# Fitting a minibinder to the helix and strand of an IS200-like transposase

The site on this transposase IS200-like domain-containing protein poses a problem of mixed chemistry. A helix presents small alanines among long, charged side chains, and a neighbouring strand offers backbone hydrogen bonds. A binder has to cover the nonpolar surface while leaving the polar groups with partners or access to water.

Target sequence: MQTFSHPKFNHEIYGMSNTYTKIFLHIIFAVKGRESLLPPTIRNRVHAYIAETLRRLGHHPIKVGGVQNHVHILVDYSPSQSIPEMVRDTKASTTKFINSQRFIPFLFAWQRGYACFSHSPSQIPDVKSYVEHQNEHHNNMSLRDEIVKLYTRYGIEYNEEYIFEDHTN

Starting minibinder, 64 residues: DEITLRQISDDPNKEFFAFVYDPNGKPEIKEMNKKELLALLPTLSPKTKFFIFIDGTVRRYVPQ

Structure prediction before any mutation:
Amino acid sequence: MQTFSHPKFNHEIYGMSNTYTKIFLHIIFAVKGRESLLPPTIRNRVHAYIAETLRRLGHHPIKVGGVQNHVHILVDYSPSQSIPEMVRDTKASTTKFINSQRFIPFLFAWQRGYACFSHSPSQIPDVKSYVEHQNEHHNNMSLRDEIVKLYTRYGIEYNEEYIFEDHTN
Amino acid sequence: DEITLRQISDDPNKEFFAFVYDPNGKPEIKEMNKKELLALLPTLSPKTKFFIFIDGTVRRYVPQ
């Protein structure tokens, strides 16, 4: 195991001395089924745990939000791991946390899959606001409606059979 | 983005999370209010880094 010293060791560990990136990603994934809905009383803890997990993986989370059936993540992504690996590791860690805390009376799981969109720095204030106001967005809009709007906006062709299942809204 | 102590609400019912990175310990997530943060700060080494998570936003704590 390597010994850590502040500037030199961090430089060697991350392997990014001559690599500079700014890659803003908006990531969305959903709970699996009605048994995995996140009640309001535990959401802040789950969102905080997601953010800290992303930091432990070497990323720089900006905002985490959502409603009972899905989460939104705005992250300054580090190319130290692939996007699928980041999402997989975040889902796995968060599932273990939620189940170990017994926040809900059933075993929690995430749905397979995620949506991911990139953003320029100038878009970040608007994306932060969008993530912050998820309760208001979902007063009259389901997760399915939101995802279809996003896929249309970004010109993504999709199969309706593979859109996230909407369990409440 | 950065956050100072003055920007944190004094309301004891307004809780937030601190991500605490002690150089000699494991990373920890601590749920607290500002009073508890003020009690924690003097116990931390000067090299401890931490971030504040409030209303879904992650900000780096600065002592100003």

All structures here are computed, and every verdict on binding is a prediction from a modelled interface, not a measurement.

In the starting model, binder residues F17, F19, I29, F51 and F53 lie against the target helix. Binder Y21 hydrogen-bonds to target E52, and binder E31 forms a salt bridge with target R45. The binder segment from D55 to V58 runs along target residues P61 to V64. Each mutant is made from and compared with the template, meaning the best design so far.

## V58L

V58L is predicted to weaken binding greatly. In the binder's fourth strand, V58 rests on target P61 and shares a backbone hydrogen bond with I62, whereas the mutant cannot be placed reliably. Leucine is longer and less inclined to form a strand, which may unsettle the pairing in this template.

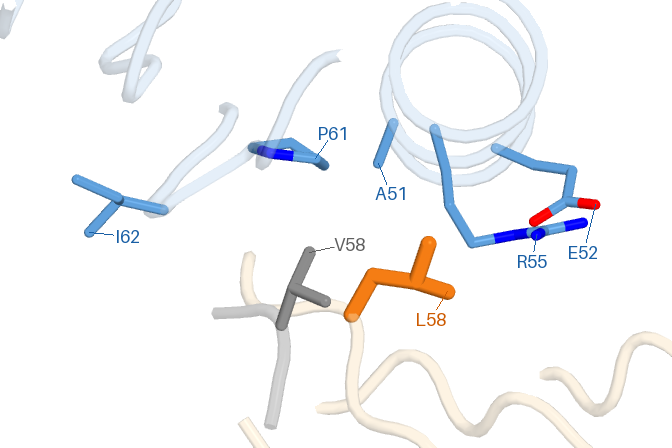
V58L is shown with the old side chain in gray, the new one in orange, and target A51, E52, R55, P61 and I62 in blue. Dashes in these pictures mark polar contacts in a single prediction; the description keeps to bonds found in a majority of the models.

## K14R+T57V

Predicted affinity falls steeply with K14R+T57V. Binder K14 is a loop residue with no lasting target contact, while T57, in the fourth strand, hydrogen-bonds to target K63. Valine has threonine's shape without its hydroxyl, a plausible reason why no convincing complex forms, although the two mutations are not separated.

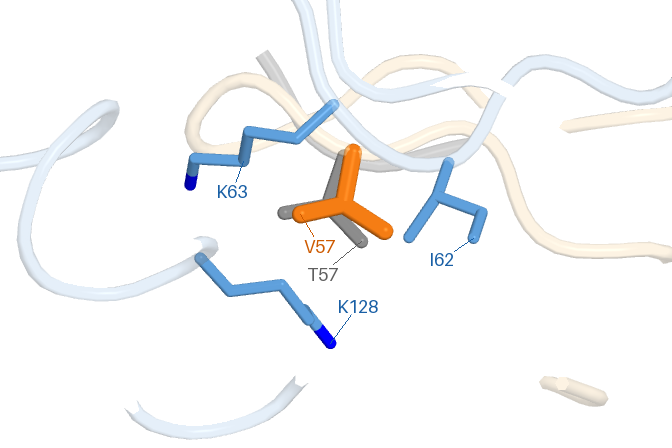
T57V, overlaid on the template's pose, is shown near target I62, K63 and K128.

## I29H

I29H is predicted to be strongly deleterious. From the binder's second strand, I29 leans on target Y49 and E52. Histidine gives up Y49 and hydrogen-bonds to E52, while binder Y21 loses its own bond to that glutamate. The exchange seems to cost packing, and a new salt bridge from binder D1 to target K128 does not compensate.

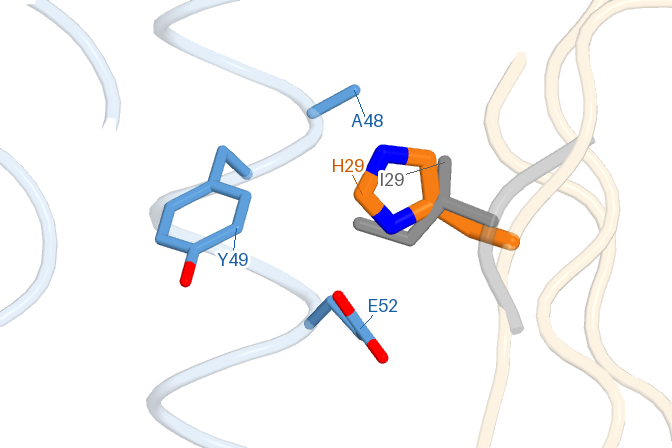
I29H is shown beside target A48, Y49 and E52.

## F17H+F19A+I29A

Together, F17H+F19A+I29A are predicted to weaken binding severely. F17 and F19 in the binder's first strand, along with I29, cover the target helix from N44 to R55. Two alanines and a polar histidine offer far less hydrophobic surface, probably explaining why the mutant has no dependable placement.

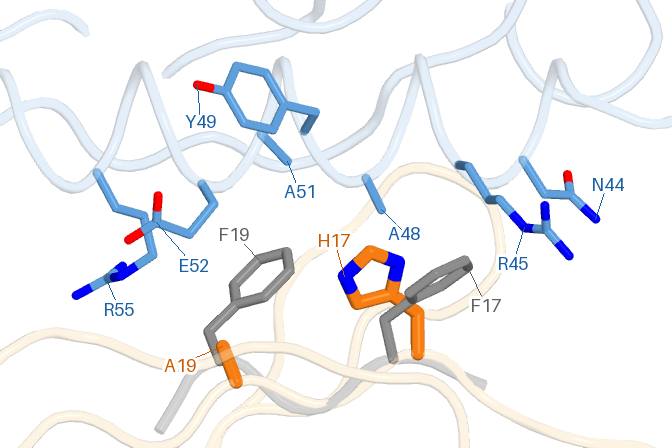
F19A and F17H are laid onto the template's pose, with target residues including R45, A48, E52 and R55.

## V58G

With V58G, predicted affinity drops sharply. Glycine removes the binder side chain that meets target P61, and the modelled complex becomes uncertain. It could still form the backbone bond to target I62 in principle, but its flexibility likely makes the strand harder to hold in shape.

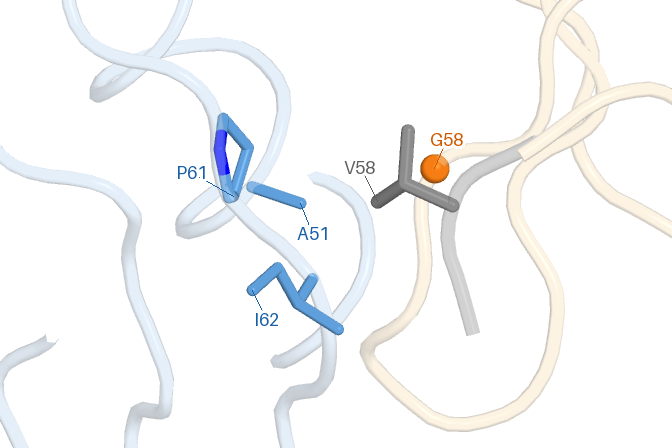
V58G is superimposed on the template's pose near target A51, P61 and I62.

## F53M

F53M is predicted to be highly deleterious. The ring of F53, in the binder's third strand, spans target H47, A48 and A51 on the helix and V64 on the strand. With methionine, no clear binding mode emerges. A narrow, flexible chain may be a poor substitute for a broad ring at this junction.

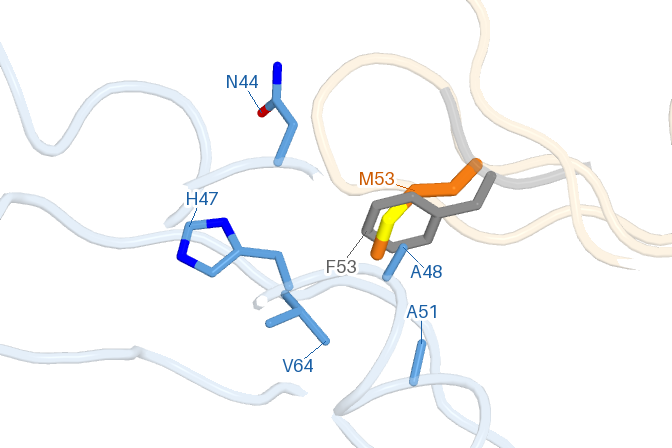
F53M is shown among target N44, H47, A48, A51 and V64.

## I29L

I29L is predicted to strengthen binding. Where the binder's isoleucine touches target Y49 and E52, leucine touches A48 and Y49. Moving the branch one carbon outward appears to direct the same hydrophobic bulk toward a more suitable, nonpolar partner. This mutant becomes the template.

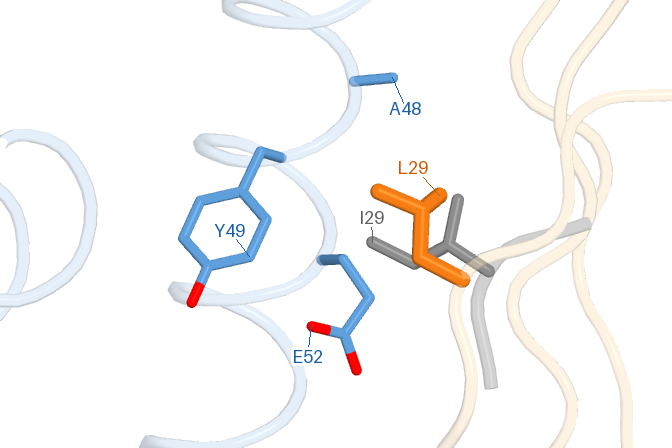
I29L is shown next to target A48, Y49 and E52.

## F51Q+F53M+V58M

F51Q+F53M+V58M brings a large fall in predicted affinity. In the template, F51 in the third strand lies against target R55, F53 bridges helix and strand, and V58 meets target P61. The mutant has no trustworthy orientation. F53M, already unfavorable alone, may be enough to account for this, so little follows about the other two.

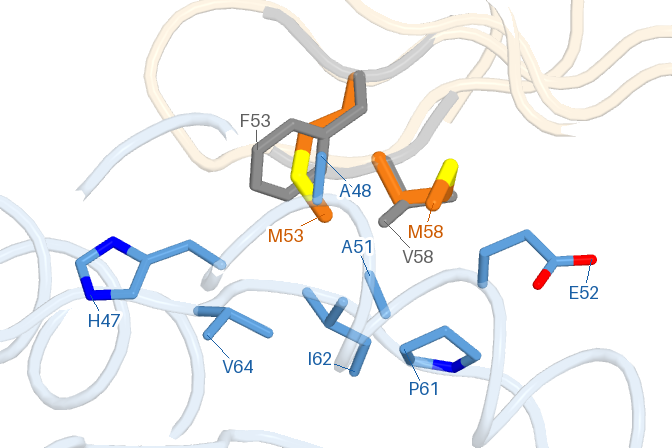
F53M and V58M are overlaid on the template's pose, with target residues including H47, A51, P61 and V64.

## F17Y+L29E+D55E

F17Y+L29E+D55E is predicted to weaken binding markedly. Binder F17 and L29 both touch target A48, and loop residue D55 hydrogen-bonds through its backbone to target K63. The mutant's contacts are too uncertain to read. A carboxylate at position 29, near nonpolar surface and acidic target E52, is one likely liability.

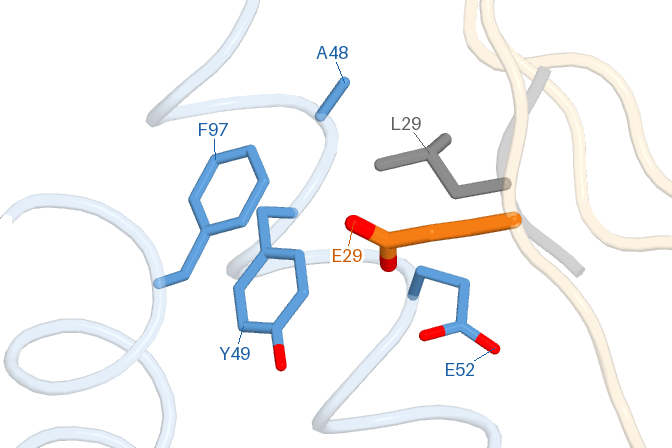
L29E is placed on the template's pose beside target A48, Y49, E52 and F97.

## Y21M+F53D

For Y21M+F53D, predicted affinity is far lower. Binder Y21, in the first strand, hydrogen-bonds to target E52 and contacts R56. Methionine lacks the hydroxyl for that bond, while aspartate brings a charge to where F53 covers the target's alanines. Either could explain the absence of a well-defined complex.

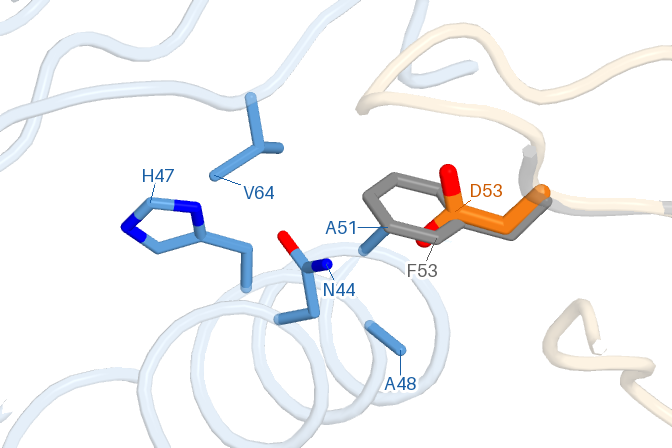
F53D is laid onto the template's pose among target N44, H47, A48, A51 and V64.

## E15K+F51Y+V58L

Predicted affinity rises with E15K+F51Y+V58L, and all three mutations enter the template. Binder Y51 keeps the packing against target R55 and adds a hydrogen bond to it. L58 trades valine's contacts with target P61 and I62 for A51, E52 and R55, while binder T57 gains a bond to the I62 backbone. Loop position 15 makes no persistent contact before or after.

V58L alone is predicted to be very harmful in the starting design, so its effect appears to depend on its neighbours, perhaps Y51. No single mutation can be given the credit.

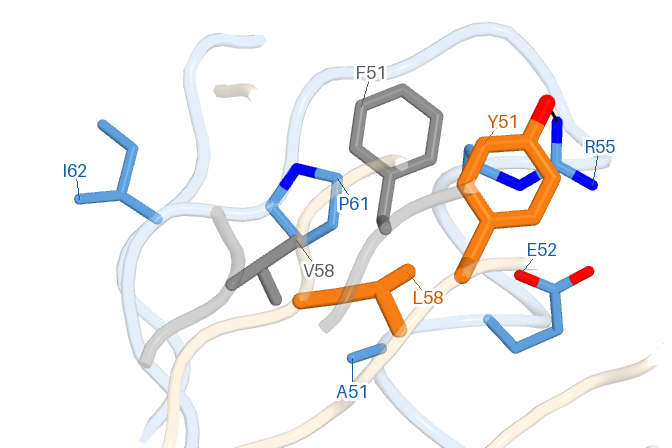
V58L and F51Y are shown with target A51, E52, R55, P61 and I62.

## F17Q+D55W

F17Q+D55W is predicted to be severely deleterious. Glutamine puts a polar amide where binder F17 covers target N44, R45 and A48, and tryptophan adds bulk to the loop beside target K63. The mutant finds no settled position, possibly through lost packing, a distorted turn or both.

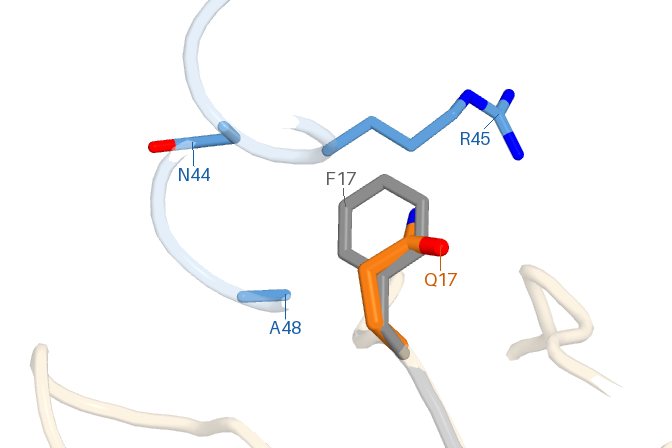
F17Q is overlaid on the template's pose near target N44, R45 and A48.

## F17M

F17M is predicted to be roughly neutral. Methionine retains target R45 and A48 but lets go of N44, while binder F53 picks up target N44 and V64. This suggests that position 17 can do without an aromatic ring if it stays hydrophobic. The template keeps F17.

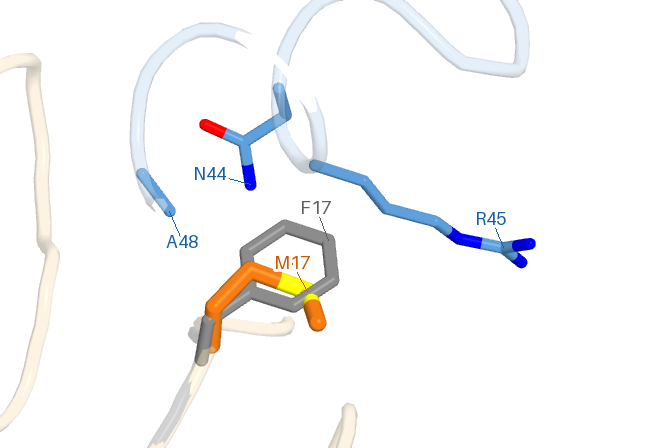
F17M is shown against target N44, R45 and A48.

## T57D+L58Y

T57D+L58Y is predicted to weaken binding substantially. Binder D57 forms salt bridges with target K63 and K128 but loses threonine's bond to the I62 backbone. Y58 keeps leucine's helix contacts, reaches target P61, and hydrogen-bonds to E52 and, through its backbone, to I62. These contacts look favorable and do not explain the result.

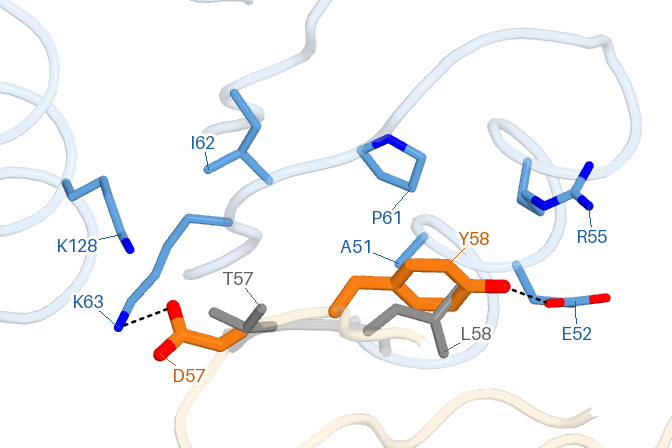
L58Y and T57D are shown with target residues including E52, R55, I62, K63 and K128.

## F19H+Y21R+L29V

With F19H+Y21R+L29V, predicted affinity falls. In the current template, F19 covers target A48, Y49 and E52, Y21 bonds to E52, and L29 touches F97. The mutant sits differently: H19 meets target F103 and I104, V29 lies by S36, L37, P39 and F103, and R21 has no stable partner. The shift may reflect a poorer match to the helix.

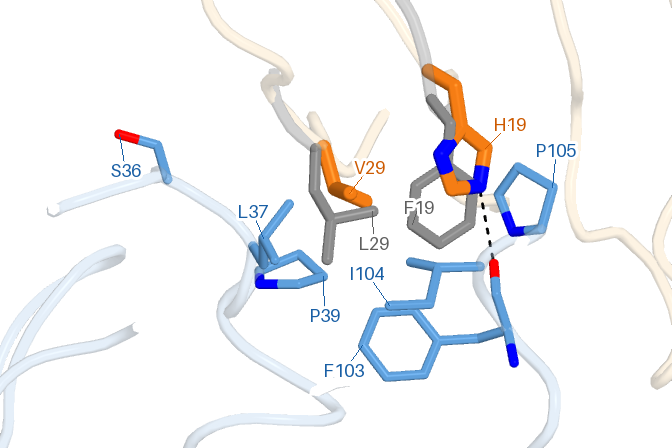
L29V and F19H are shown with the old binder laid onto the new pose, near target S36, L37, P39, F103, I104 and P105.

## F17I+F50I

F17I+F50I is predicted to be beneficial, and the pair is carried forward. Binder I17 holds target R45 and A48, while F53 takes over the contact with N44. Position 50, in the third strand, has no consistent target contact with either side chain. Methionine at 17 makes similar contacts without a predicted gain, so the advantage may lie within the binder, perhaps in isoleucine's preference for strands. The two contributions remain unresolved.

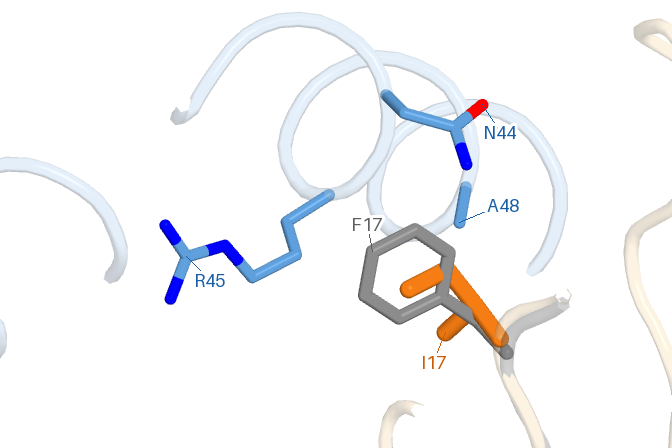
F17I is shown beside target N44, R45 and A48.

## G56W+L58K

Predicted affinity plunges with G56W+L58K. Binder G56 pairs backbone to backbone with target V64, a close approach that may leave no room for tryptophan. Lysine at 58 puts a positive charge where leucine meets target A51, E52 and R55. Modelling yields no credible arrangement, and either mutation could be responsible.

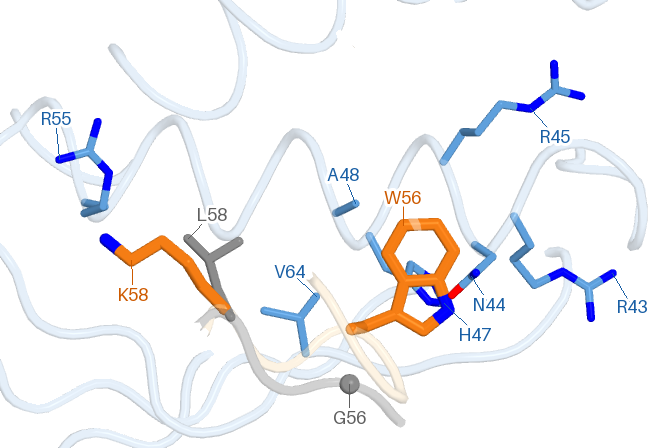
G56W and L58K are superimposed on the template's pose, with target residues including N44, H47, R55 and V64.

## Y51R+D55I+L58K

Y51R+D55I+L58K is predicted to weaken binding drastically. Binder Y51 and L58 both contact target R55, so two cations there could repel it. Isoleucine is also generally less suited than aspartate to turns, which may disturb the binder loop at target K63. These remain inferences, since the mutant's position is uncertain.

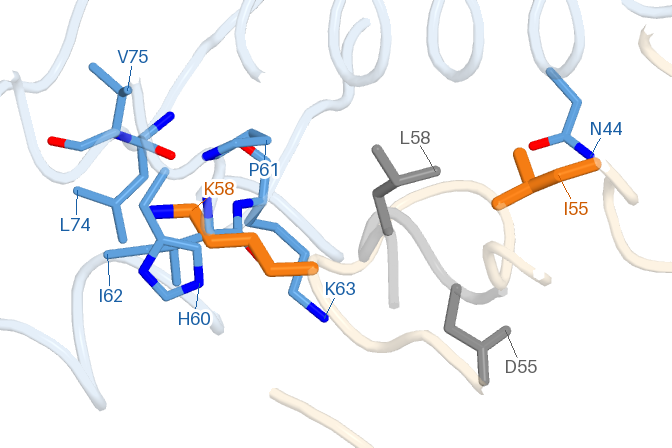
L58K and D55I are overlaid on the template's pose, with target residues including H60, P61, I62 and K63.

## F19W+L29Y

F19W+L29Y is predicted to be strongly deleterious. In the template, F19 sits on target A48, Y49 and E52, and L29 on R45 and F97. The mutant adopts another pose, with both new rings against target L37 and P39 and W19 extending to I104, P105 and F106. The larger pair may not fit against the helix.

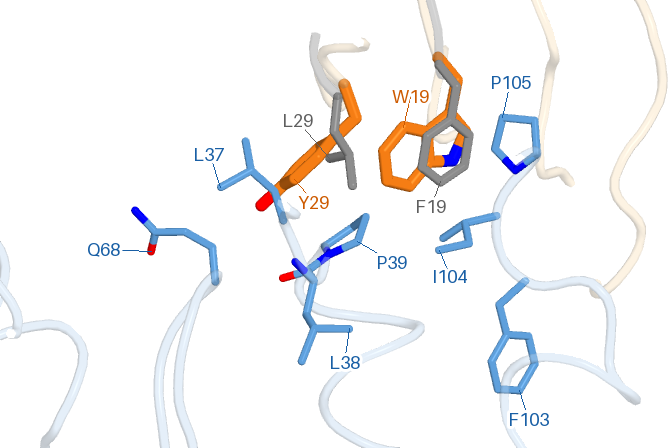
F19W and L29Y are shown with the old binder laid onto the new pose, near target residues including L37, L38, P39, I104 and P105.

## E15K+F17I+I29L+F50I+F51Y+V58L

The best design of the series carries these six mutations. Its predicted binding is far stronger than that of the starting design, and its interface is modelled with confidence.

Final sequence: DEITLRQISDDPNKKFIAFVYDPNGKPELKEMNKKELLALLPTLSPKTKIYIFIDGTLRRYVPQ

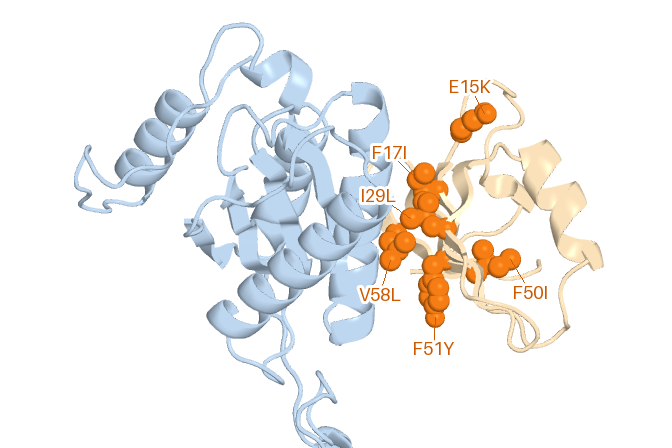
The whole final complex is shown with the target in pale blue, the binder in pale orange, and side chains that differ from the start as orange spheres.

## What this target wants from a binder

The predictions favor a hydrophobic sheet face over target A48 and A51. Phenylalanine at binder position 53 joins the helix to target V64, and even methionine is a poor replacement. Position 17 accepts phenylalanine, methionine or isoleucine, while position 29 prefers leucine to isoleucine or histidine. F19 covers the middle of the helix, although its replacements are tested only in combinations.

Around this patch, the favored design meets charges with neutral hydroxyl-bearing residues: binder Y21 with target E52, Y51 with R55, and T57 with K63. Binder D55 and G56 hold the target strand through backbone hydrogen bonds. Position 58 suits an aliphatic side chain chosen in context, valine in the starting design and leucine in the design that also has Y51.

The predictions generally disfavor polar or charged residues on the hydrophobic face, bulky residues in the loop at 55 and 56, added cations near target R55, and larger rings at 19 and 29 together. Much of that evidence comes from combined mutations, so it is firmer as a pattern than as a rule for any one position.